Client: What is the target?

Consultant: A WXG100 family type VII secretion target from Micromonosporaceae, possibly just one domain. The site runs along its helices and a connecting loop, mixing hydrophobic and charged side chains.

Client: Here is the target: MSTSQEFERGAQRLRVEVRRLTDVHHDLRQALAHRVWQGPASERFERSVRRRESEIAEQRDLLDLLARRLEDAAATAARHEATA

And the starting 84-residue helical minibinder: MKRRAALRRFVEELLRKARRAGDGDDRERELERIADAIEDEDRRIDSIFERLRELKRILRESRRPELREEIREIREVIDRILDR

Modelled complex:
């Protein structure tokens, strides 16, 4: 497998994982929205889920940047491979 | 990383309390669904980290001098994600 192909596959796999993480976090948000208990424990749970959501959003931004960098590097590698 | 374990432990504690109190199958089932969703999310995060470690190894073994700066930038983004 060429360097260009390795980087493209890496970017694609990363984008798939980000989509799966987004889907799974949506399930957790749904569980939060449908919970029937109240009180201090419920409030702590909500705060913890919101904090995790913020952390996931930040990581998702970095993962998107990473995928773009991999795609750009793959394009550069492909141009060099074609002109060799 | 340590925060993921804290949320899981908190929900497990709530589940144990609900089982001891015997105050409703609905609450126990709800807490079980929440615990499962947290575990699923943690598994997705772990899978992403494993793929990033694999990418980091591939980048270290790459012998493409024309991609040196791109590889350095990509490794720096990976390190930012893994250090969280």
């Amino acid at each position: 497998m060429s360097t260009s192909q390795e980087f493209e596959r890496g970017a694609q796999r990363l984008r798939v994982e980000v989509r799966r993480l987004t889907d799974v976090h949506h399930d957790l948000r749904q569980a939060l929205a449908h919970r029937v208990w109240q009180g201090p424990a419920s409030e702590r749970f909500e705060r913890s889920v919101r904090r995790r959501e913020s952390e996931i959003a930040e990581q998702r931004d970095l993962l998107d940047l990473l995928a773009r960098r991999l795609e750009d590097a793959a394009a550069t590698a492909a141009r060099h491979e074609a002109t060799a | 990383m340590k925060r993921r374990a804290a949320l899981r432990r908190f929900v497990e504690e709530l589940l144990r309390k609900a089982r001891r109190a015997g105050d409703g199958d609905d609450r126990e089932r709800e807490l079980e669904r929440i615990a499962d969703a947290i575990e699923d999310e943690d598994r997705r995060i772990d899978s992403i980290f494993e793929r990033l470690r694999e990418l980091k190894r591939i980048l270290r073994e790459s012998r493409r001098p024309e991609l040196r700066e791109e590889i350095r930038e990509i490794r720096e983004v990976i390190d930012r994600i893994l250090d969280r």

Consultant: Structures and outcomes alike are computed, with no assay behind them. Changes are always in the binder, and the residues they contact are the target's. Each variant is compared with the reference, the best design so far.

Client: What about Leu7Ile, Leu31Glu and Arg44Asp?

Consultant: Leu7 lies against target Phe45 and Arg52, Leu31 against Trp37, and binder Arg44 pairs with Glu17. Predicted affinity falls sharply. No reliable complex emerges, so explanations are tentative: the new acids may suit neither aromatic Trp37 nor acidic Glu17.

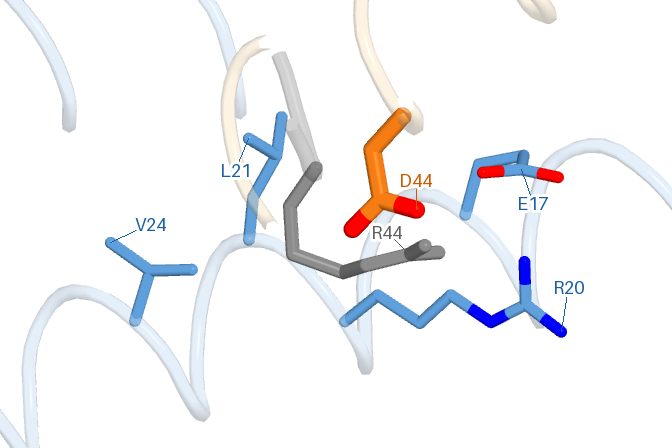
Arg44Asp near Glu17, Arg20, Leu21 and Val24, with old side chains gray, new ones orange and target residues blue. The close-ups each come from a single predicted structure, whose polar contacts are dashed; the description keeps to bonds found in a majority of the models.

Client: Phe10Asn, Asp40Glu and Arg51Ile?

Consultant: Phe10 rests on target Ala41, Arg44 and Phe45; Asp40 grazes Val24; Arg51 pairs with Glu17 but sits near Arg13. Computed binding goes up, making this the reference. Asn10 hydrogen-bonds to Ser48 and target Arg44's backbone, Glu40 reaches Val24, and Ile51 meets target Arg13 and Leu14. New hydrogen bonds and less repulsion may both contribute.

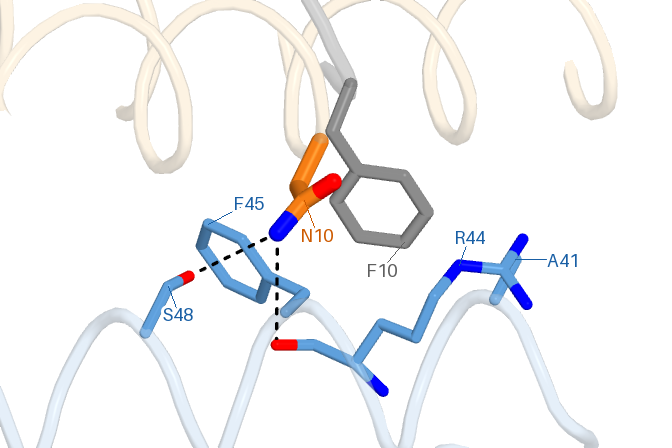
Phe10Asn beside target Ala41, Arg44, Phe45 and Ser48.

Client: Arg44Ile, Ser47Glu and Glu70Ile?

Consultant: Binder Arg44 pairs with Glu17 near positive Arg20, while Ser47 and Glu70 skim Glu17 and Ala73. Predicted binding is unchanged. Ile44 covers Glu17, Arg20, Leu21 and Val24, and Ile70 adds packing, perhaps offsetting the lost salt bridge and Glu47's proximity to Glu17.

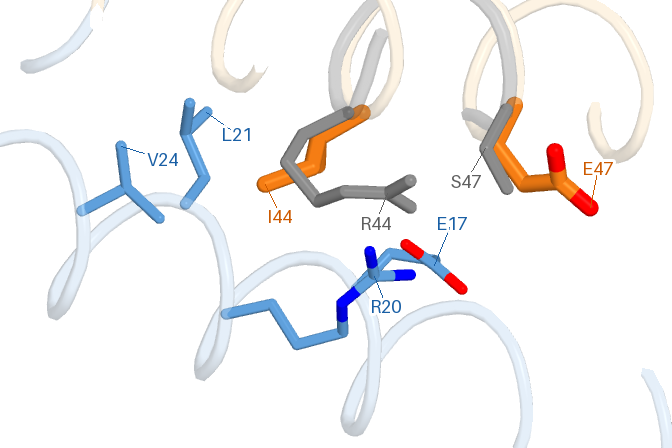
Arg44Ile and Ser47Glu with target Glu17, Arg20, Leu21 and Val24.

Client: Glu30Ile, Leu67Gln and Ile74Phe?

Consultant: Glu30 pairs with target Arg35, Leu67 touches Ala73, Thr76 and Ala77, and Ile74 nestles against Leu66, Arg69 and Leu70. The set is predicted to be harmful. Ile30 trades its salt bridge for packing, Gln67 hydrogen-bonds to Ala73's backbone, and Phe74 extends to Ala73. Lost charge pairing or added bulk could be responsible.

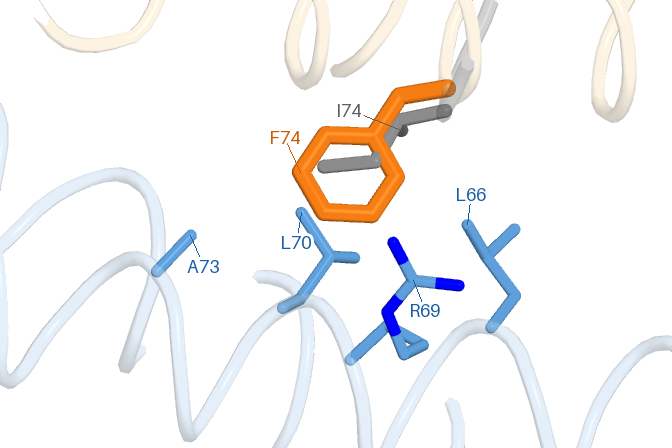
Ile74Phe against target Leu66, Arg69, Leu70 and Ala73.

Client: Val11Pro, Glu13Asp and Leu14Ile?

Consultant: Val11 touches target Phe45, Glu13 pairs with target Arg44, and binder Leu14 spans Trp37, Ala41 and Phe45. Computed binding holds level. Pro11 and Asp13 lose steady contact, and Ile14 keeps only Phe45. New contacts elsewhere may compensate, even though proline usually strains a helix.

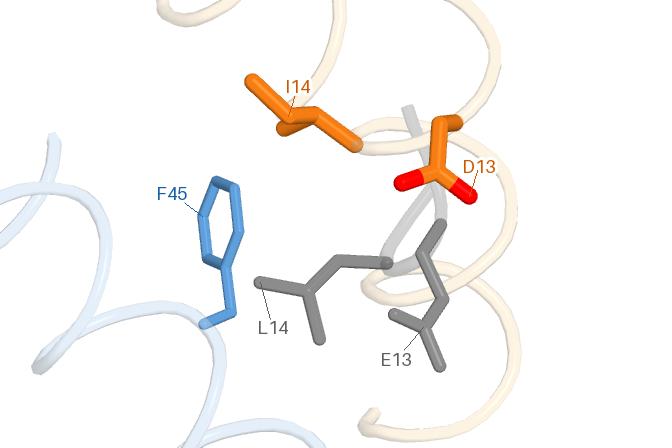
Leu14Ile and Glu13Asp near target Phe45, with the old binder laid onto the new pose.

Client: Glu30Asp, Ile38Val and Glu40Phe?

Consultant: Glu30 pairs with target Arg35, Ile38 contacts Leu28 and Phe45, and Glu40 lies on Val24. These are predicted to be harmless. Asp30 retains the salt bridge, Val38 keeps Leu28, and Phe40 still meets Val24, probably preserving what matters.

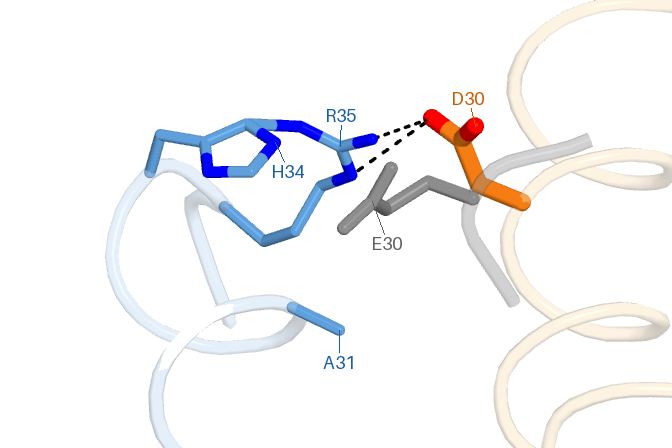
Glu30Asp near target Ala31, His34 and Arg35.

Client: Val11Phe, Leu14Phe and Ala37Leu?

Consultant: Val11 touches target Phe45, binder Leu14 spans Trp37, Ala41 and Phe45, and Ala37 meets Leu28. Predicted affinity rises, and this becomes the reference. Both phenylalanines contact Phe45, Phe14 also reaches Trp37 and Ser42, and Leu37 adds Asp27. Larger hydrophobic side chains plausibly fill this surface better, though none can be credited alone.

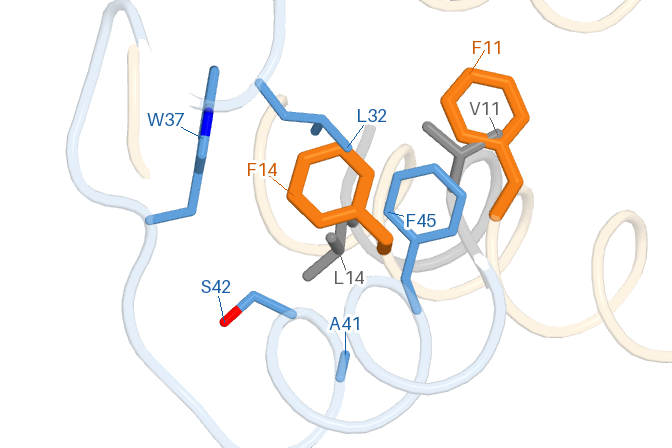
Leu14Phe and Val11Phe among target Leu32, Trp37, Ala41, Ser42 and Phe45.

Client: Arg3Lys, Glu66His and Ile71Val?

Consultant: Arg3 brushes target Arg52 and Glu55, Glu66 rests on His80, and Ile71 grazes Phe7. Predicted binding stays about the same. Lys3 and His66 keep similar contacts, while Val71 loses what was probably a marginal one.

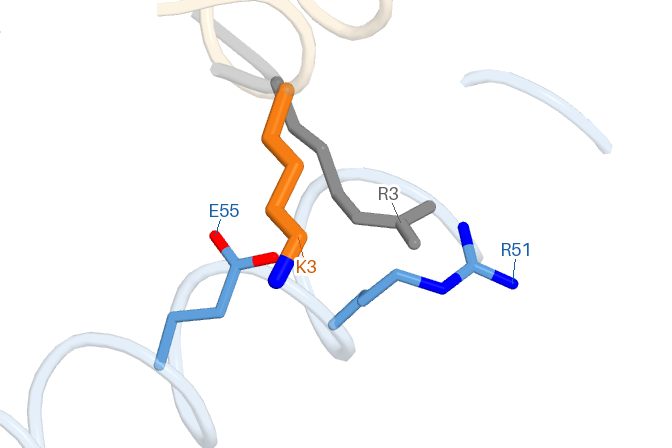
Arg3Lys near target Arg51 and Glu55.

Client: Glu41Val, Leu52Glu and Arg64Ala?

Consultant: Glu41 touches target Leu21, hydrogen-bonds to His25 and pairs with Arg52. Binder Leu52 contacts Leu14 and Leu63, and Arg64 links Thr3, Ala77 and Glu81. Computed binding goes down steeply. Val41 touches only Val24, Ala64 loses contact, and Glu52 brings charge near leucines. Lost polar links and a poorly accommodated acid probably add up.

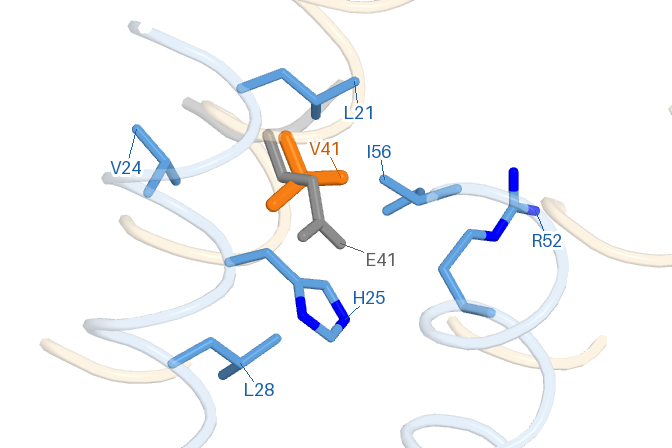
Glu41Val amid target Leu21, Val24, His25, Leu28, Arg52 and Ile56.

Client: Phe11Ile, Leu37Phe and Glu54Leu?

Consultant: Phe11 contacts target Phe45, Leu37 touches Asp27 and Leu28, and Glu54 pairs with Arg9 and Arg13. Predicted binding is reduced. Ile11 keeps Phe45 and Phe37 adds Val24 and Ala31, but Leu54 only skims Arg13. The extra packing may not repay the lost salt bridges.

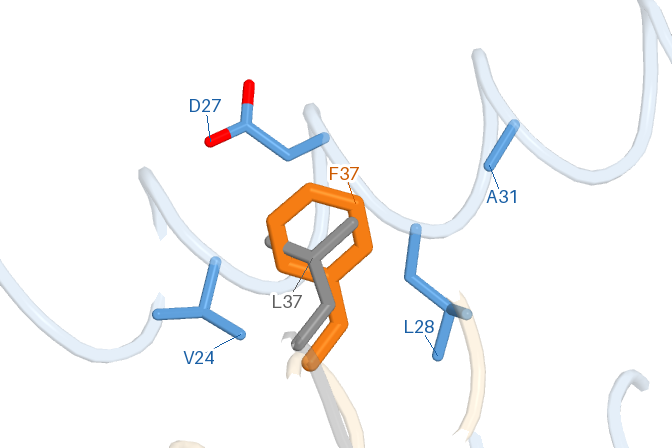
Leu37Phe against target Val24, Asp27, Leu28 and Ala31.

Client: Met1Ile, Ile48Thr and Glu70Lys?

Consultant: Met1 touches target Gln59, Ile48 spans Glu17, Leu21 and Leu63, and Glu70 grazes Ala73. Predicted affinity holds steady. Thr48 keeps only Leu63, but Ile1 gains neighbours and Lys70 pairs with Asp72, so gains may balance losses.

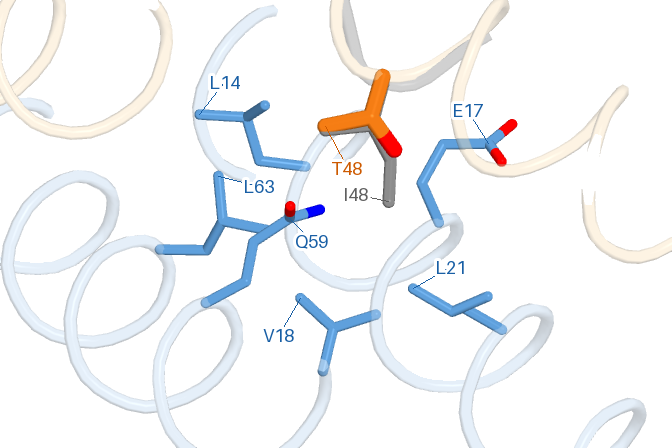
Ile48Thr among target Leu14, Glu17, Val18, Leu21, Gln59 and Leu63.

Client: Ile34Val, Asp42Met and Arg44Ile?

Consultant: Ile34 contacts target Leu32 and Phe45; Asp42 and binder Arg44 pair with Arg52 and Glu17. Predicted affinity falls. Val34 loses Leu32, Met42 has no steady partner, and Ile44 packs as it did earlier. Its earlier tolerance points toward the other two changes.

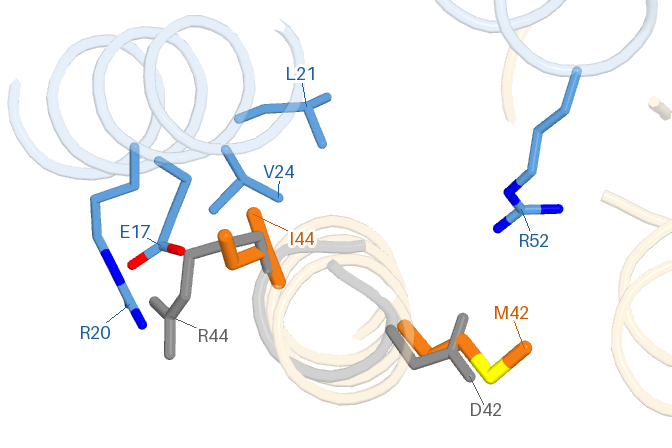
Arg44Ile and Asp42Met with target Glu17, Arg20, Leu21, Val24 and Arg52.

Client: Met1His, Glu30His and Glu66Ser?

Consultant: Met1 touches target Gln59, Glu30 contacts His34 and pairs with Arg35, and Glu66 rests on His80. These are predicted to be very harmful. His1 loses contact, while His30 and Ser66 hydrogen-bond to Ala31's backbone and His80, respectively. Losing the Arg35 salt bridge may matter, but the contacts don't explain so large a drop.

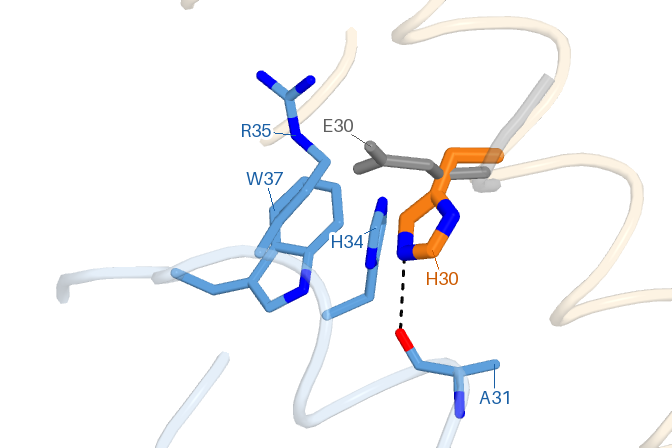
Glu30His beside target Ala31, His34, Arg35 and Trp37.

Client: Glu41Val, Leu59Val and Glu61Arg?

Consultant: Glu41 links target His25 and Arg52, Leu59 touches Phe7, and Glu61 has no steady partner. Computed binding goes down. Val59 keeps Phe7 and Arg61 pairs with Glu6, but Val41 meets only Val24, making its lost polar links the likeliest cause.

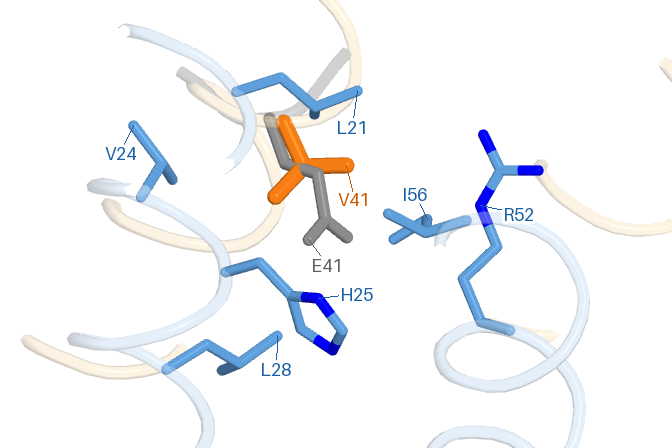
Glu41Val near target Leu21, Val24, His25, Leu28, Arg52 and Ile56.

Client: Phe14Leu, Ile34Val and Glu41Val?

Consultant: Phe14 spans target Trp37, Ser42 and Phe45, Ile34 touches Leu32 and Phe45, and Glu41 links His25 and Arg52. Predicted binding is reduced. The smaller residues at 14 and 34 keep their partners. Val41 touches His25 and Arg52 without bonding to either, again suggesting that packing cannot replace the carboxylate.

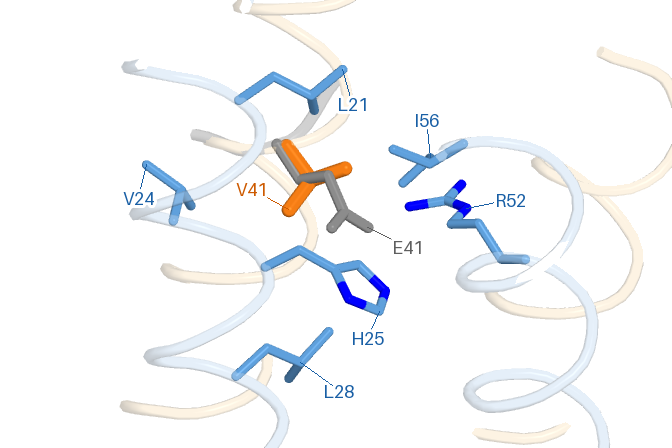
Glu41Val facing target Leu21, Val24, His25, Leu28, Arg52 and Ile56.

Client: Glu13Trp, Leu31Glu and Arg80Ile?

Consultant: Glu13 touches target Ala41 and pairs with target Arg44, Leu31 lies on Trp37, and Arg80 grazes Leu62. The combination is predicted to be harmful. Trp13 contacts Pro40, Ala41 and target Arg44, Ile80 still grazes Leu62, and Glu31 loses Trp37. Since Asp13 gave up its salt bridge harmlessly, Glu31 seems the likelier cause.

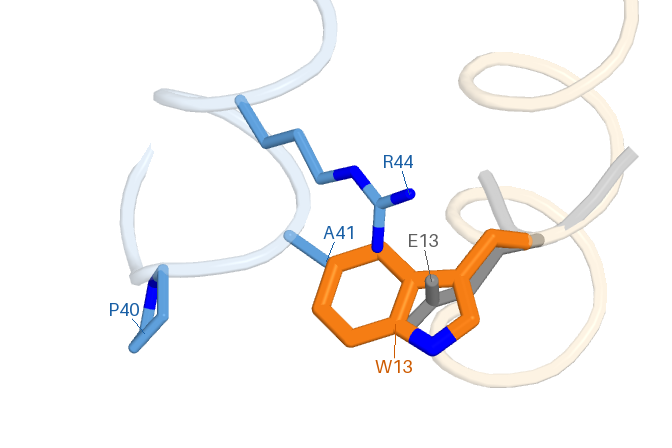
Glu13Trp beside target Pro40, Ala41 and Arg44.

Client: Arg3Lys, Arg44Ile and Leu52Ala?

Consultant: Arg3 brushes target Arg52 and Glu55, binder Arg44 pairs with Glu17, and Leu52 contacts target Leu14 and Leu63. Predicted binding is unchanged. Lys3 skims Glu55, Ile44 again packs broadly, and Ala52 loses contact. Any earlier harm from Leu52Glu may therefore reflect charge more than lost packing.

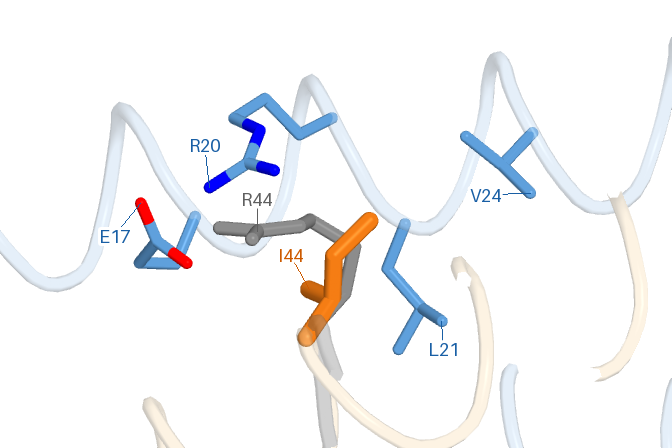
Arg44Ile against target Glu17, Arg20, Leu21 and Val24.

Client: Glu13Asp, Ile34Thr and Glu41Gln?

Consultant: Glu13 pairs with target Arg44, Ile34 touches Leu32 and Phe45, and Glu41 links His25 and Arg52. Predicted affinity falls. Asp13 keeps its salt bridge, Thr34 swaps Leu32 for a hydrogen bond to Arg35, and Gln41 hydrogen-bonds to His25 and Arg52. Position 41 may need the charge itself, though Thr34 could share the blame.

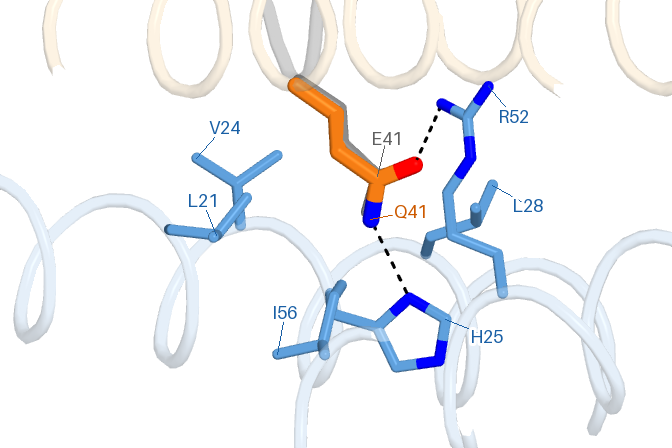
Glu41Gln amid target Leu21, Val24, His25, Leu28, Arg52 and Ile56.

Client: Ser62Gln, Leu67His and Ile74Trp?

Consultant: Ser62 grazes target Thr3, Leu67 touches Thr76 and Ala77, and Ile74 contacts Leu66, Arg69 and Leu70. Computed binding goes down. Gln62 hydrogen-bonds to Thr3 while binder Arg64 lets go of it, His67 loses contact, and Trp74 leaves both leucines for Phe7 and Ala73. This region may prefer aliphatic side chains.

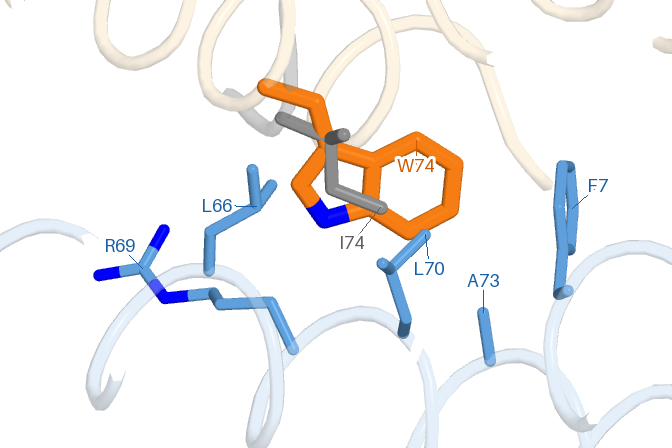
Ile74Trp among target Phe7, Leu66, Arg69, Leu70 and Ala73.

Client: Which design is best overall?

Consultant: The one carrying Phe10Asn, Asp40Glu, Arg51Ile, Val11Phe, Leu14Phe and Ala37Leu. Its predicted binding is greatly improved over the start, with a confidently modelled interface.

Its sequence: MKRRAALRRNFEEFLRKARRAGDGDDRERELERIADLIEEEDRRIDSIFEILRELKRILRESRRPELREEIREIREVIDRILDR

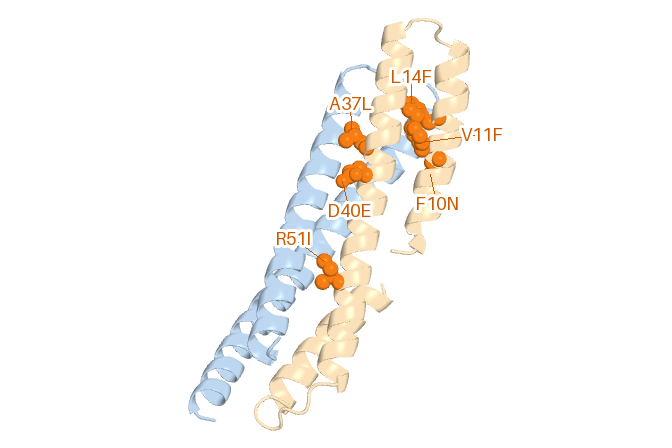
The final complex, target pale blue and binder pale orange, with side chains that differ from the start as orange spheres.

Client: What does this target want from a binder?

Consultant: The predictions favor hydrophobic cover over target Trp37, Phe45, Leu28 and Leu32, supplied by binder Phe11, Phe14, Leu31, Ile34 and Leu37. Further along, they favor aliphatic residues: Ile51 by target Leu14, Leu67 by Thr76 and Ala77, and Ile74 by Leu66 and Leu70.

They also favor well-placed polar partners: binder Asn10 for Ser48, acids at 30 and 54 for the target's arginines, and especially Glu41 for His25 and Arg52. Binder positions 3, 44 and 70 tolerate some variety.

Because changes come in groups, individual effects remain inferences. Still, the predictions argue against neutralizing binder 30 or 41, shrinking 34, putting acids at 31, 44 or 52, and pairing a polar 67 with an aromatic 74.